Mutating a minibinder against a mycobacterial DUF559 protein

The target is a DUF559 domain-containing protein from the Mycobacteriaceae, and the sequence used here may be just one domain of it.

Target sequence: MHGARWIDPSRPAEIIDTNRRPAPGVHVWEERIEPDEITVVEQMRITTPARTALDLARRHPRAIAVAAIDALVQATELKMADVEVLTDRYRSRHGVRAARAVLELVDGGAQSPKETWLRLLLIDAGFPRPQTQIAIRNEWGWAEAYLDMGWEDIKVAVEYDGDHHRSLRTQYAKDIGRLEILERYGWIVVRVIAEHHPSDIIRRVRDARDRRL

Starting binder: EKDEILAALFQRVKESMREKYEKAKKNGDDDEDDEEIFAILMDIIEDAMKKDFELILEIEEEEEE

In silico complex, binder last:
């Protein structure tokens, strides 16, 4: 019931409304911060990325928290092992058990919040957890393409398709080249846009996976 | 003055994180919804850092007693 929402036309407003909800435990001013949870940036002491990630997971709804922490991982090269140290340290504190579940969903391979939320939709639908940023490599080991997410063992991928600022000609040329790569390496790719309904996305992914199982 | 220093620091942190995010997203499509969503998420991260910074100051004041 607390799964990620898929994208709809009011998404920025929805994120703002969700962020306005009070986080559980806001009144616990006696929270402790240990020295290894503090770092110095431009001569100012702030929390490390690992402590910031834990606090984001404790204070925000799941879909927002996972997207924010995925972005934090990309921005700071945060290692989730460092966050695990903190969840163990604070395992008996209010909200940390739920935060641990959120943190387990983090994946720094997501290149946008929409990829994060698409990944969560698939997980919540009961599919195996997809890999992110799957490289299609040639015989020389060079990546010819990267797929947003999917299952490499069966060569099924799911991609979010954003297209707002490219010319038709440029987009067409990239699409042709990408299709040739996908066909050459035997991938089925389910392309998703913001307007697609979640149940249709799930059905299409299930159909694609069934063709390869 | 404390507020001015804190705002400048968070702006620098926000800019650093945005530069890394844009670098990682270099091969993606340019989507205006993504830019708005990214900006909101960065504000959420900044707010978390601000609240934690206030806690750090509170702890340091208690230790000086």
């Amino acid at each position: 019931m607390h799964g990620a929402r898929w994208i709809d036309p009011s998404r920025p407003a929805e994120i703002i409304d969700t962020n306005r909800r009070p986080a559980p435990g806001v009144h616990v001013w006696e929270e402790r911060i240990e020295p290894d949870e503090i770092t110095v940036v431009e001569q100012m002491r702030i929390t490390t990325p690992a402590r910031t990630a834990l606090d984001l997971a404790r204070r925000h709804p799941r879909a927002i928290a996972v997207a924010a922490i995925d972005a934090l991982v990309q921005a700071t090269e945060l290692k989730m092992a460092d966050v695990e140290v903190l969840t163990d340290r604070y395992r008996s504190r209010h909200g940390v058990r739920a935060a641990r579940a959120v943190l387990e969903l983090v994946d720094g391979g997501a290149q946008s919040p929409k990829e994060t939320w698409l990944r969560l939709l698939l997980i919540d639908a009961g599919f195996p957890r997809p890999q992110t940023q799957i490289a299609i490599r040639n015989e020389w080991g060079w990546a010819e393409a990267y797929l947003d997410m999917g299952w490499e063992d069966i060569k099924v991928a799911v991609e979010y398709d954003g297209d707002h600022h490219r010319s038709l000609r440029t987009q067409y040329a990239k699409d042709i080249g990408r299709l040739e790569i996908l066909e050459r390496y035997g991938w089925i790719v389910v392309r998703v846009i913001a307007e697609h309904h979640p149940s249709d996305i799930i059905r299409r992914v299930r159909d694609a996976r069934d063709r390869r199982l | 003055e404390k507020d001015e220093i804190l705002a400048a620091l968070f702006q620098r942190v926000k800019e650093s994180m945005r530069e890394k995010y844009e670098k990682a997203k270099k091969n993606g499509d340019d989507d205006e919804d993504d830019e708005e969503i990214f900006a909101i998420l960065m504000d959420i991260i900044e707010d978390a850092m601000k609240k934690d910074f206030e806690l750090i100051l509170e702890i340091e004041e208690e230790e000086e007693e």

The site runs from a stretch of strand and loop around the target's M44, R45 and T47, across a helical surface bearing L56, H60 and A68, to K114 and the loop near H164. Facing it is a 65-residue minibinder made of two helices joined by an acidic loop. All the structures and binding effects here are computed, and none is a laboratory measurement.

Mutations always refer to the binder. Each mutant is built on the best design so far, the incumbent, and compared with it.

1. L6→F/L9→A changes the first helix, where L6 grazes the target's M44 and L9 packs against its V41 and M44. Once the pair is in the sequence, predicted affinity is about the same, and the incumbent stays. The phenylalanine still only brushes M44, while the alanine keeps M44 and lets go of V41. This patch seems tolerant, though one mutation could be masking the other.

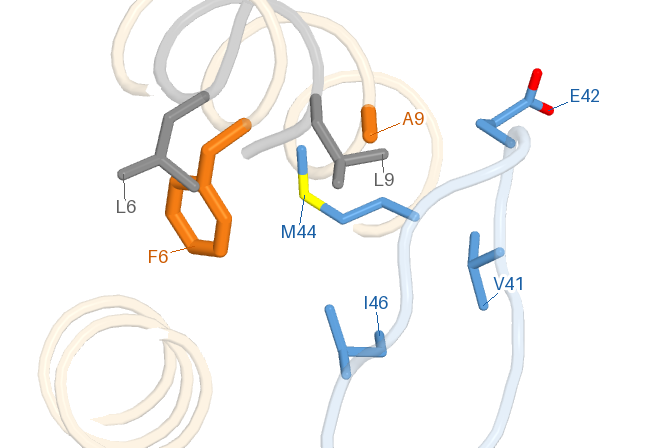
L6→F/L9→A beside the target's V41, E42, M44 and I46, with old side chains in gray, new ones in orange and target residues in blue. Each close-up shows one of several predicted models, with close polar atoms joined by dashes; the text follows the consensus of the predictions, so the two can differ.

2. D52→Q alters an aspartate in the second helix that packs against and hydrogen-bonds to the target's T47, and forms a salt bridge with its R59, despite the like charge of the target's D55 nearby. With glutamine present, the binder's hold is predicted to loosen. The mutant has no reliable pose, so there are no new contacts to inspect. Glutamine can still hydrogen-bond, but it is longer and uncharged, and losing the salt bridge probably outweighs any relief from repulsion.

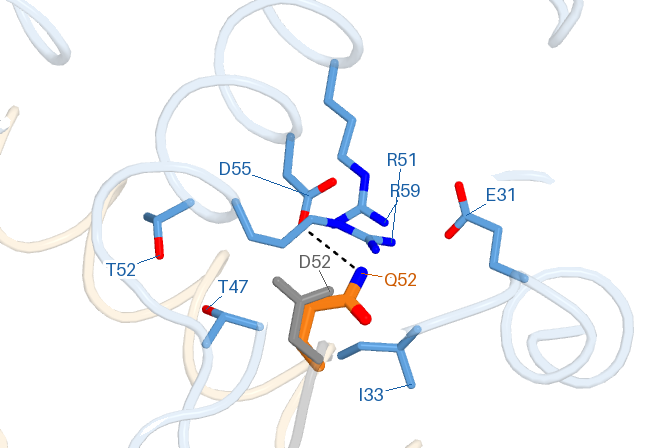
D52→Q among the target's E31, I33, T47, R51, T52, D55 and R59.

3. I44→V/D52→R shortens a second-helix isoleucine that rests on the target's H60 and reverses the charge of the aspartate paired with its T47 and R59. The combination appears highly detrimental to predicted binding. No trustworthy pose emerges. An arginine facing the target's R59 would turn attraction into repulsion, and valine offers H60 less surface, but the damage cannot be divided between them.

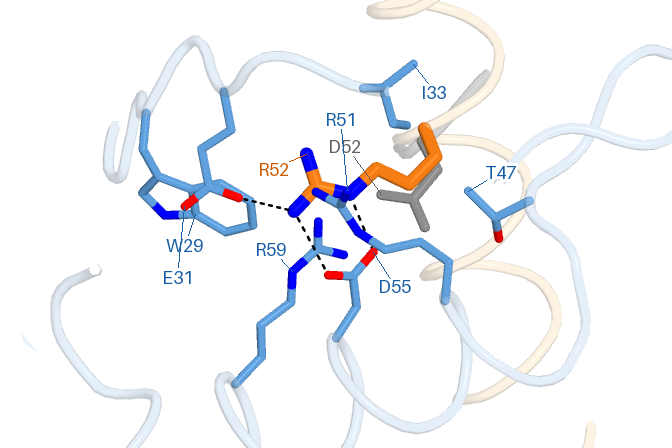
D52→R with the target's W29, E31, I33, T47, R51, D55 and R59.

4. I44→H puts a polar ring in place of the isoleucine lying against the target's H60. If it goes ahead, the incumbent is expected to remain by far the better binder. The mutant cannot be placed on the target with confidence. Histidine is flatter than isoleucine and costs more to remove from water, so it may be a poor fit for a spot suited to aliphatic packing.

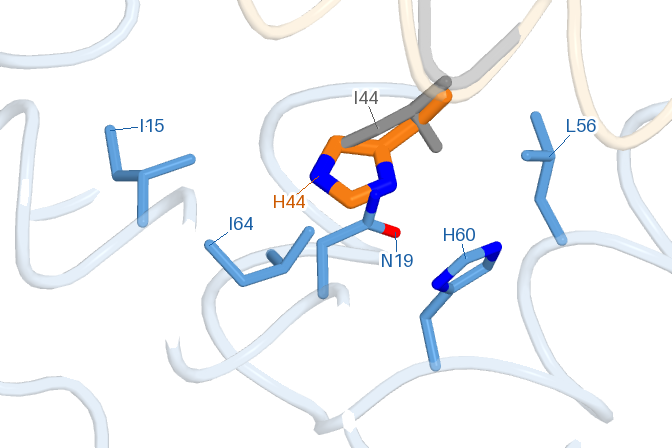
I44→H, laid onto the earlier design's pose, near the target's I15, N19, L56, H60 and I64.

5. D31→N removes the charge from a loop aspartate that forms a salt bridge with the target's K114. Its computed effect on binding, judged against the incumbent, is a reduction. The asparagine hydrogen-bonds to the target's H164 instead, the pose shifts, and the binder's D33 also loses its bridge to K114. The new hydrogen bond apparently cannot replace the charge pairing around that lysine.

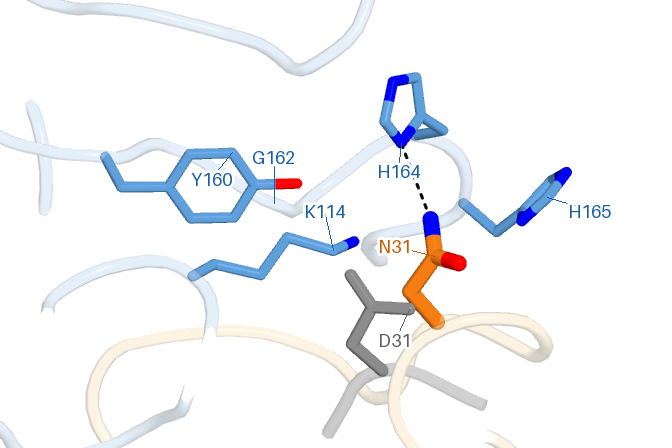
D31→N with the target's K114, Y160, G162, H164 and H165.

6. E58→V changes a glutamate late in the second helix that has no lasting contact with the target. The prediction for binding: probable impairment. The pose becomes uncertain, and the contacts do not explain why. Valine is less comfortable in a helix than glutamate, so the cost may lie in the binder's own fold.

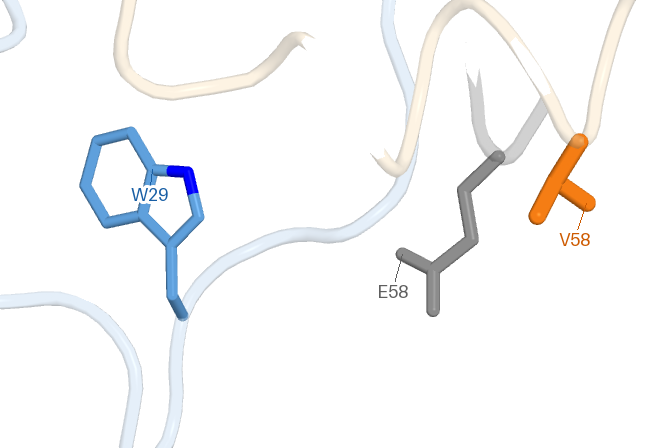
E58→V and the target's W29.

7. D52→V sets a branched hydrocarbon where the aspartate meets the target's T47 and R59. Once valine is in the sequence, predicted affinity is much lower. No dependable pose is found. Valine can supply neither the side-chain hydrogen bond nor the salt bridge. Together with the glutamine result, this suggests that the position needs a negative charge as well as polarity.

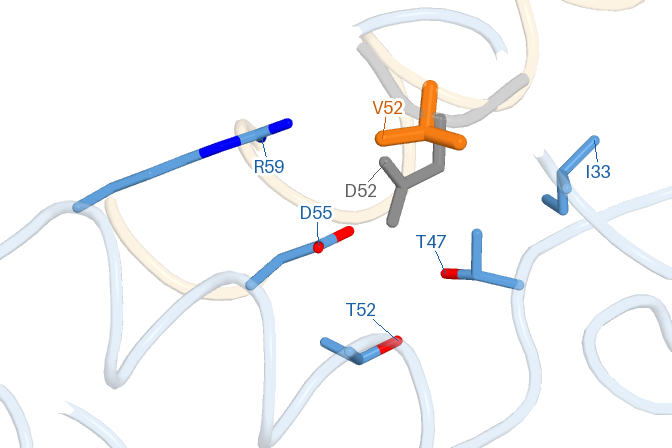
D52→V among the target's I33, T47, T52, D55 and R59.

8. D31→E/L41→I lengthens the loop acid paired with the target's K114 and reshapes a second-helix leucine packed against its A67, A68 and P113. With both present, the modelled grip on the target loosens. The mutant's placement is too uncertain to read. Both mutations preserve chemical character, which points to a problem of geometry, but either could be responsible.

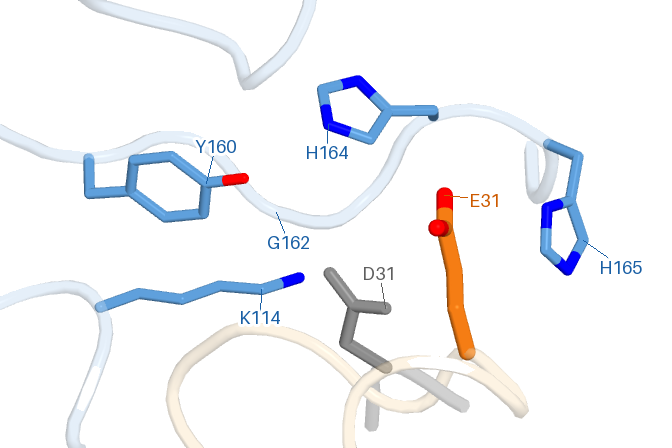
D31→E with the target's K114, Y160, G162, H164 and H165.

9. D33→E/F53→Y touches both ends of the second helix, where D33 forms a salt bridge with the target's K114 and F53 packs on its M44. The pair appears beneficial to predicted binding, and this mutant becomes the incumbent. The glutamate keeps the bridge and now also packs against K114, while the tyrosine stays on M44. The binder's I40 loses contact with the target's I15 and I16. A longer acid may lie better along the lysine, although neither mutation is tested alone.

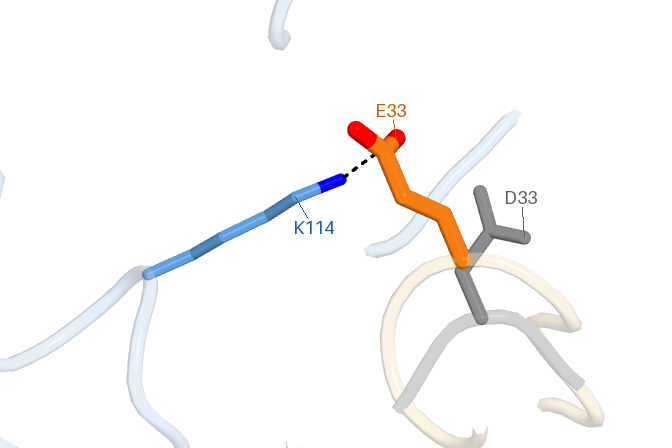
D33→E beside the target's K114.

10. Y53→I swaps the newly installed ring, which rests on the target's M44, for a branched aliphatic side chain. If it goes ahead, the incumbent is predicted to be the better binder. The isoleucine leaves M44 for the target's R45 and I46, the pose shifts, and the binder's D52 loses its hold on the target's T47. Phenylalanine and tyrosine both reach M44, so an aromatic ring here probably helps keep the helix in register.

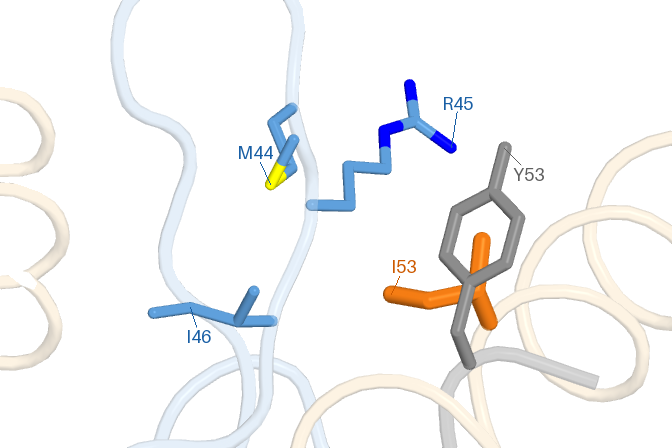
Y53→I with the target's M44, R45 and I46.

11. L41→V trims the leucine that sits on the target's A67, A68 and P113. Its computed effect on binding is a large improvement, making this the new incumbent. Valine keeps both alanines and gives up P113. Elsewhere, the binder's D31 now packs on the target's Y160, and its D34 trades a salt bridge with the target's K114 for a hydrogen bond to S112. A shorter side chain may let the helix settle against the alanines and reposition the neighboring loop. Isoleucine, tried earlier with a second mutation, would have removed no bulk.

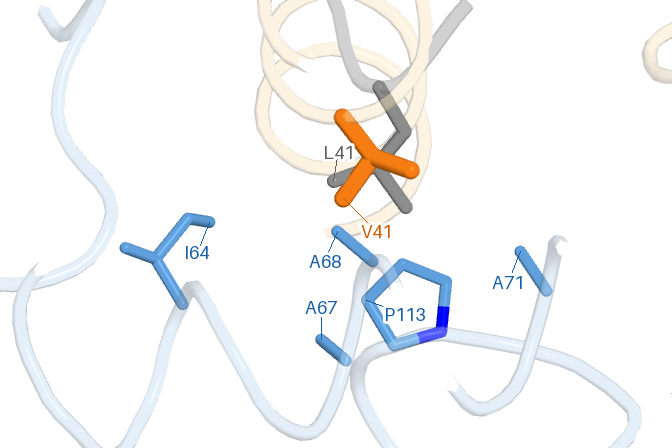
L41→V among the target's I64, A67, A68, A71 and P113.

12. I44→K introduces a positive charge where isoleucine now packs against both H60 and I64 of the target. The prediction for binding: probable impairment, and a severe one. Lysine still reaches H60 but loses I64, and the binder's loop gives up contacts with the target's Y160 and D163. As with histidine, a polar group seems to be a costly substitute for compact hydrophobic packing.

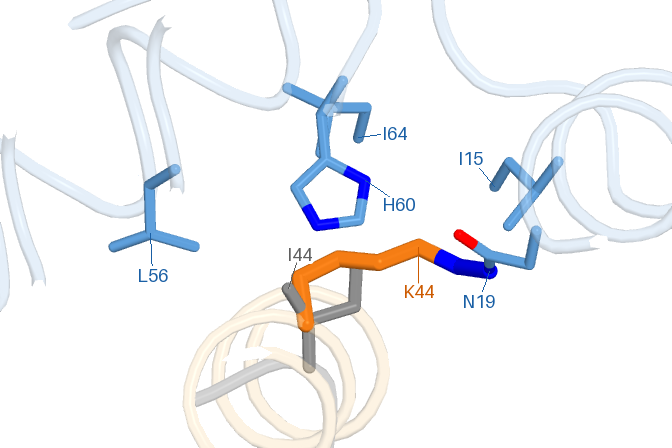
I44→K near the target's I15, N19, L56, H60 and I64.

13. A48→E replaces a small second-helix residue that packs on the target's L56. Once glutamate is in the sequence, affinity is expected to be far lower. The mutant yields no convincing pose. A plausible cause is the new negative charge, which would sit beside a hydrophobic leucine and close to the target's acidic D55.

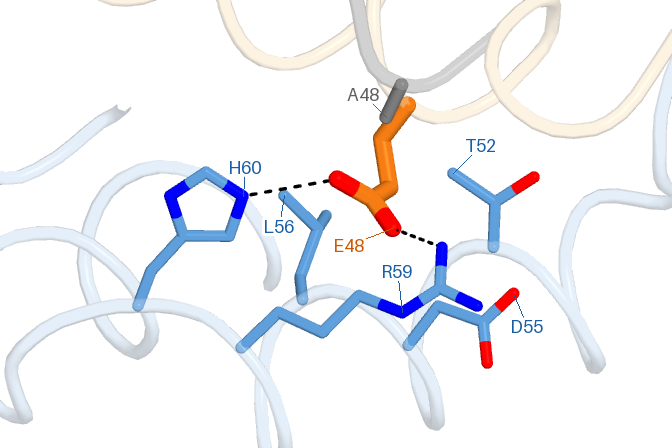
A48→E among the target's T52, D55, L56, R59 and H60.

14. N27→L/F38→A changes a loop asparagine that just brushes the target's Q171 and a second-helix phenylalanine that packs on its P113. With the two present, the binder's hold is predicted to loosen sharply. The leucine finds no steady partner, the alanine only grazes P113, and the pose shifts, breaking the backbone hydrogen bond from the binder's D30 to the target's D163. Aromatic rings pack well on proline, so losing one is a plausible cause, but the loop mutation may contribute too.

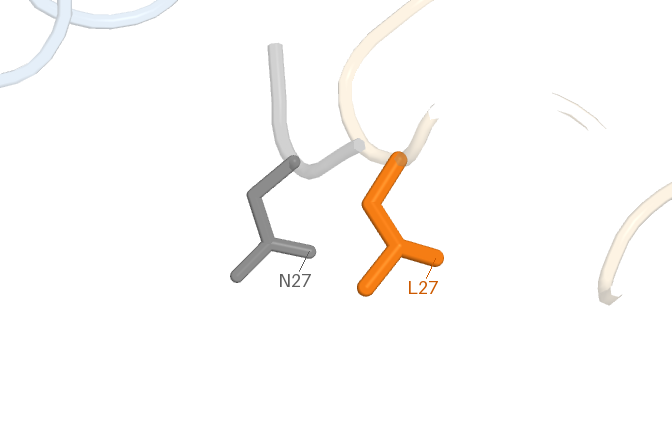
N27→L, with the old binder laid onto the new pose and no target residue close enough to be drawn.

15. E60→L replaces a glutamate near the binder's C-terminus that both packs against the target's R45 and forms a salt bridge with it. The mutation appears very harmful to predicted binding. Leucine keeps the packing but cannot pair with the charge, and the binder's distant loop loses contacts with the target's Y160 and D163. The salt bridge likely anchors this end of the helix in a way that packing alone cannot.

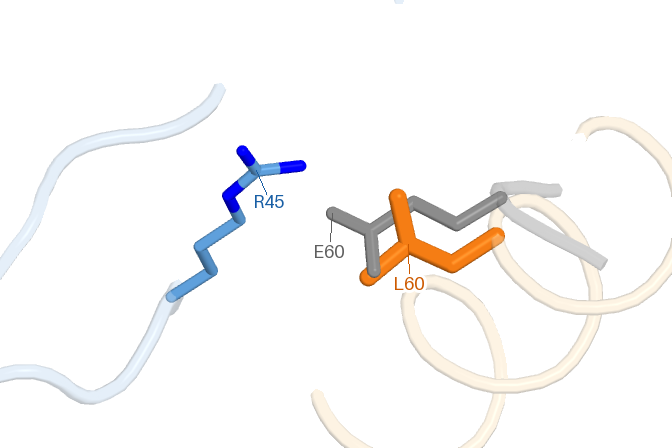
E60→L beside the target's R45.

16. I45→V takes a carbon off a second-helix isoleucine packed against the target's L56 and A68. If it goes ahead, the incumbent is predicted to be outperformed, so the mutant takes its place. Valine touches the target's L56, A68 and L72 only lightly, but the first helix gains contacts: L9 packs on the target's E42, F10 packs on its I46, and S16 hydrogen-bonds to the backbone of its A75. As at binder position 41, less bulk may allow the rest of the binder to sit closer.

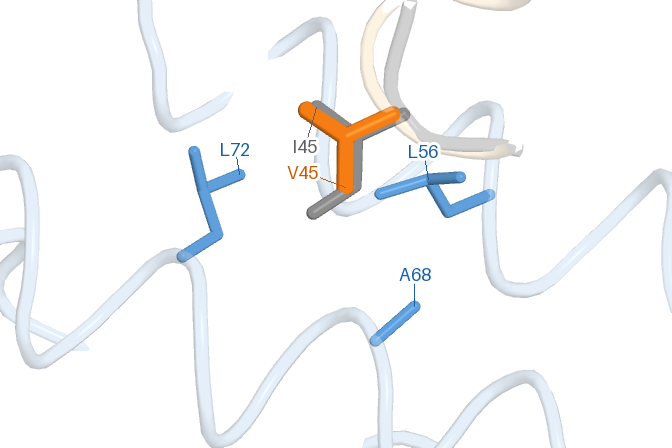
I45→V with the target's L56, A68 and L72.

17. A48→Q puts a long, neutral side chain in place of the alanine on the target's L56. Judged against the incumbent, its computed effect on binding is neutral, and it is not carried forward. Glutamine keeps L56, packs on the target's D55 and hydrogen-bonds to its H60, while some contacts elsewhere fall away. Since glutamine is about the size of glutamate, the earlier loss at this position probably comes from charge.

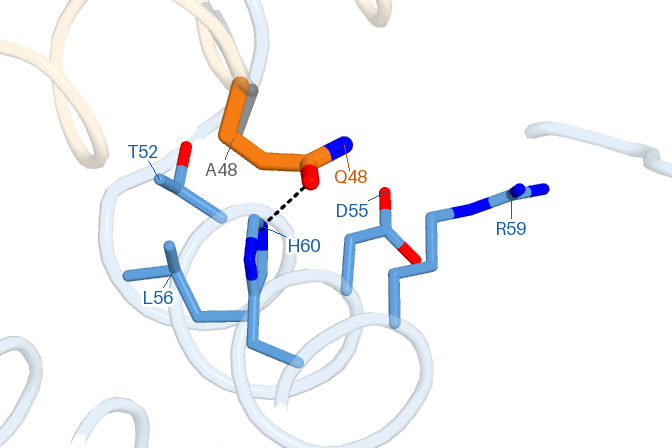
A48→Q among the target's T52, D55, L56, R59 and H60.

18. I40→F/A48→Q enlarges a second-helix isoleucine that packs on the target's I16 and again replaces the alanine on its L56. The prediction for binding: probable impairment. Glutamine makes the same contacts as before, but phenylalanine leaves I16 and only skims the target's I64. Because A48→Q alone is predicted to be neutral, I40→F is the likely cause, perhaps because the rigid ring cannot fit where isoleucine does.

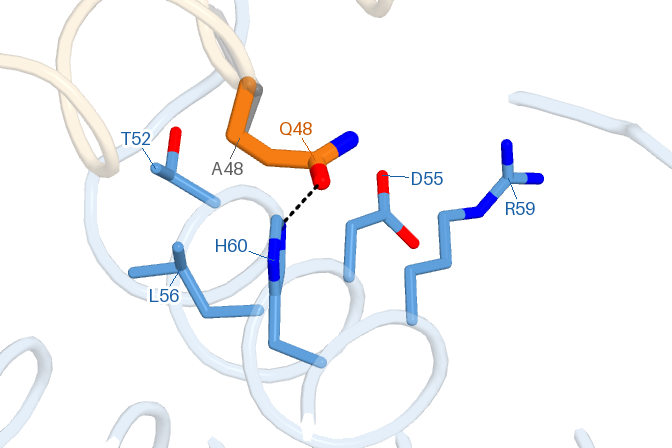
A48→Q, as it sits in the double mutant, with the target's T52, D55, L56, R59 and H60.

The best design overall is mutant 16, which carries D33→E/L41→V/I45→V/F53→Y. It is predicted to bind far better than the starting design, and its interface is modelled with confidence.

Final binder: EKDEILAALFQRVKESMREKYEKAKKNGDDDEEDEEIFAIVMDIVEDAMKKDYELILEIEEEEEE

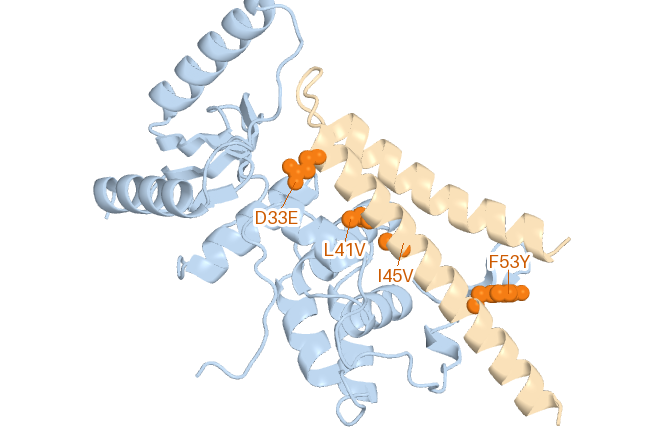
The final complex, with the target in pale blue, the binder in pale orange and the side chains that differ from the start as orange spheres.

For this target, the predictions favor a helix with a compact hydrophobic center and acids at both ends. In the center, valines at binder positions 41 and 45 suit the surface around the target's A68. Isoleucine suits position 44, against the target's H60 and I64, and position 40, against its I16. An aromatic ring is favored at 53 for the target's M44 and, less certainly, at 38 for its P113. The binder's first helix adds packing along the target's M44 and A75.

The favored acids face the target's basic residues: binder D31 and E33 at K114, D52 at R59 with a hydrogen bond to T47, and E60 at R45. The predictions argue against neutralizing D31, D52 or E60, placing histidine or lysine at 44, or putting a bulky ring at 40. Binder position 48 accepts alanine or glutamine but not glutamate, and even position 58, with no steady target contact, is better left as glutamate than changed to valine.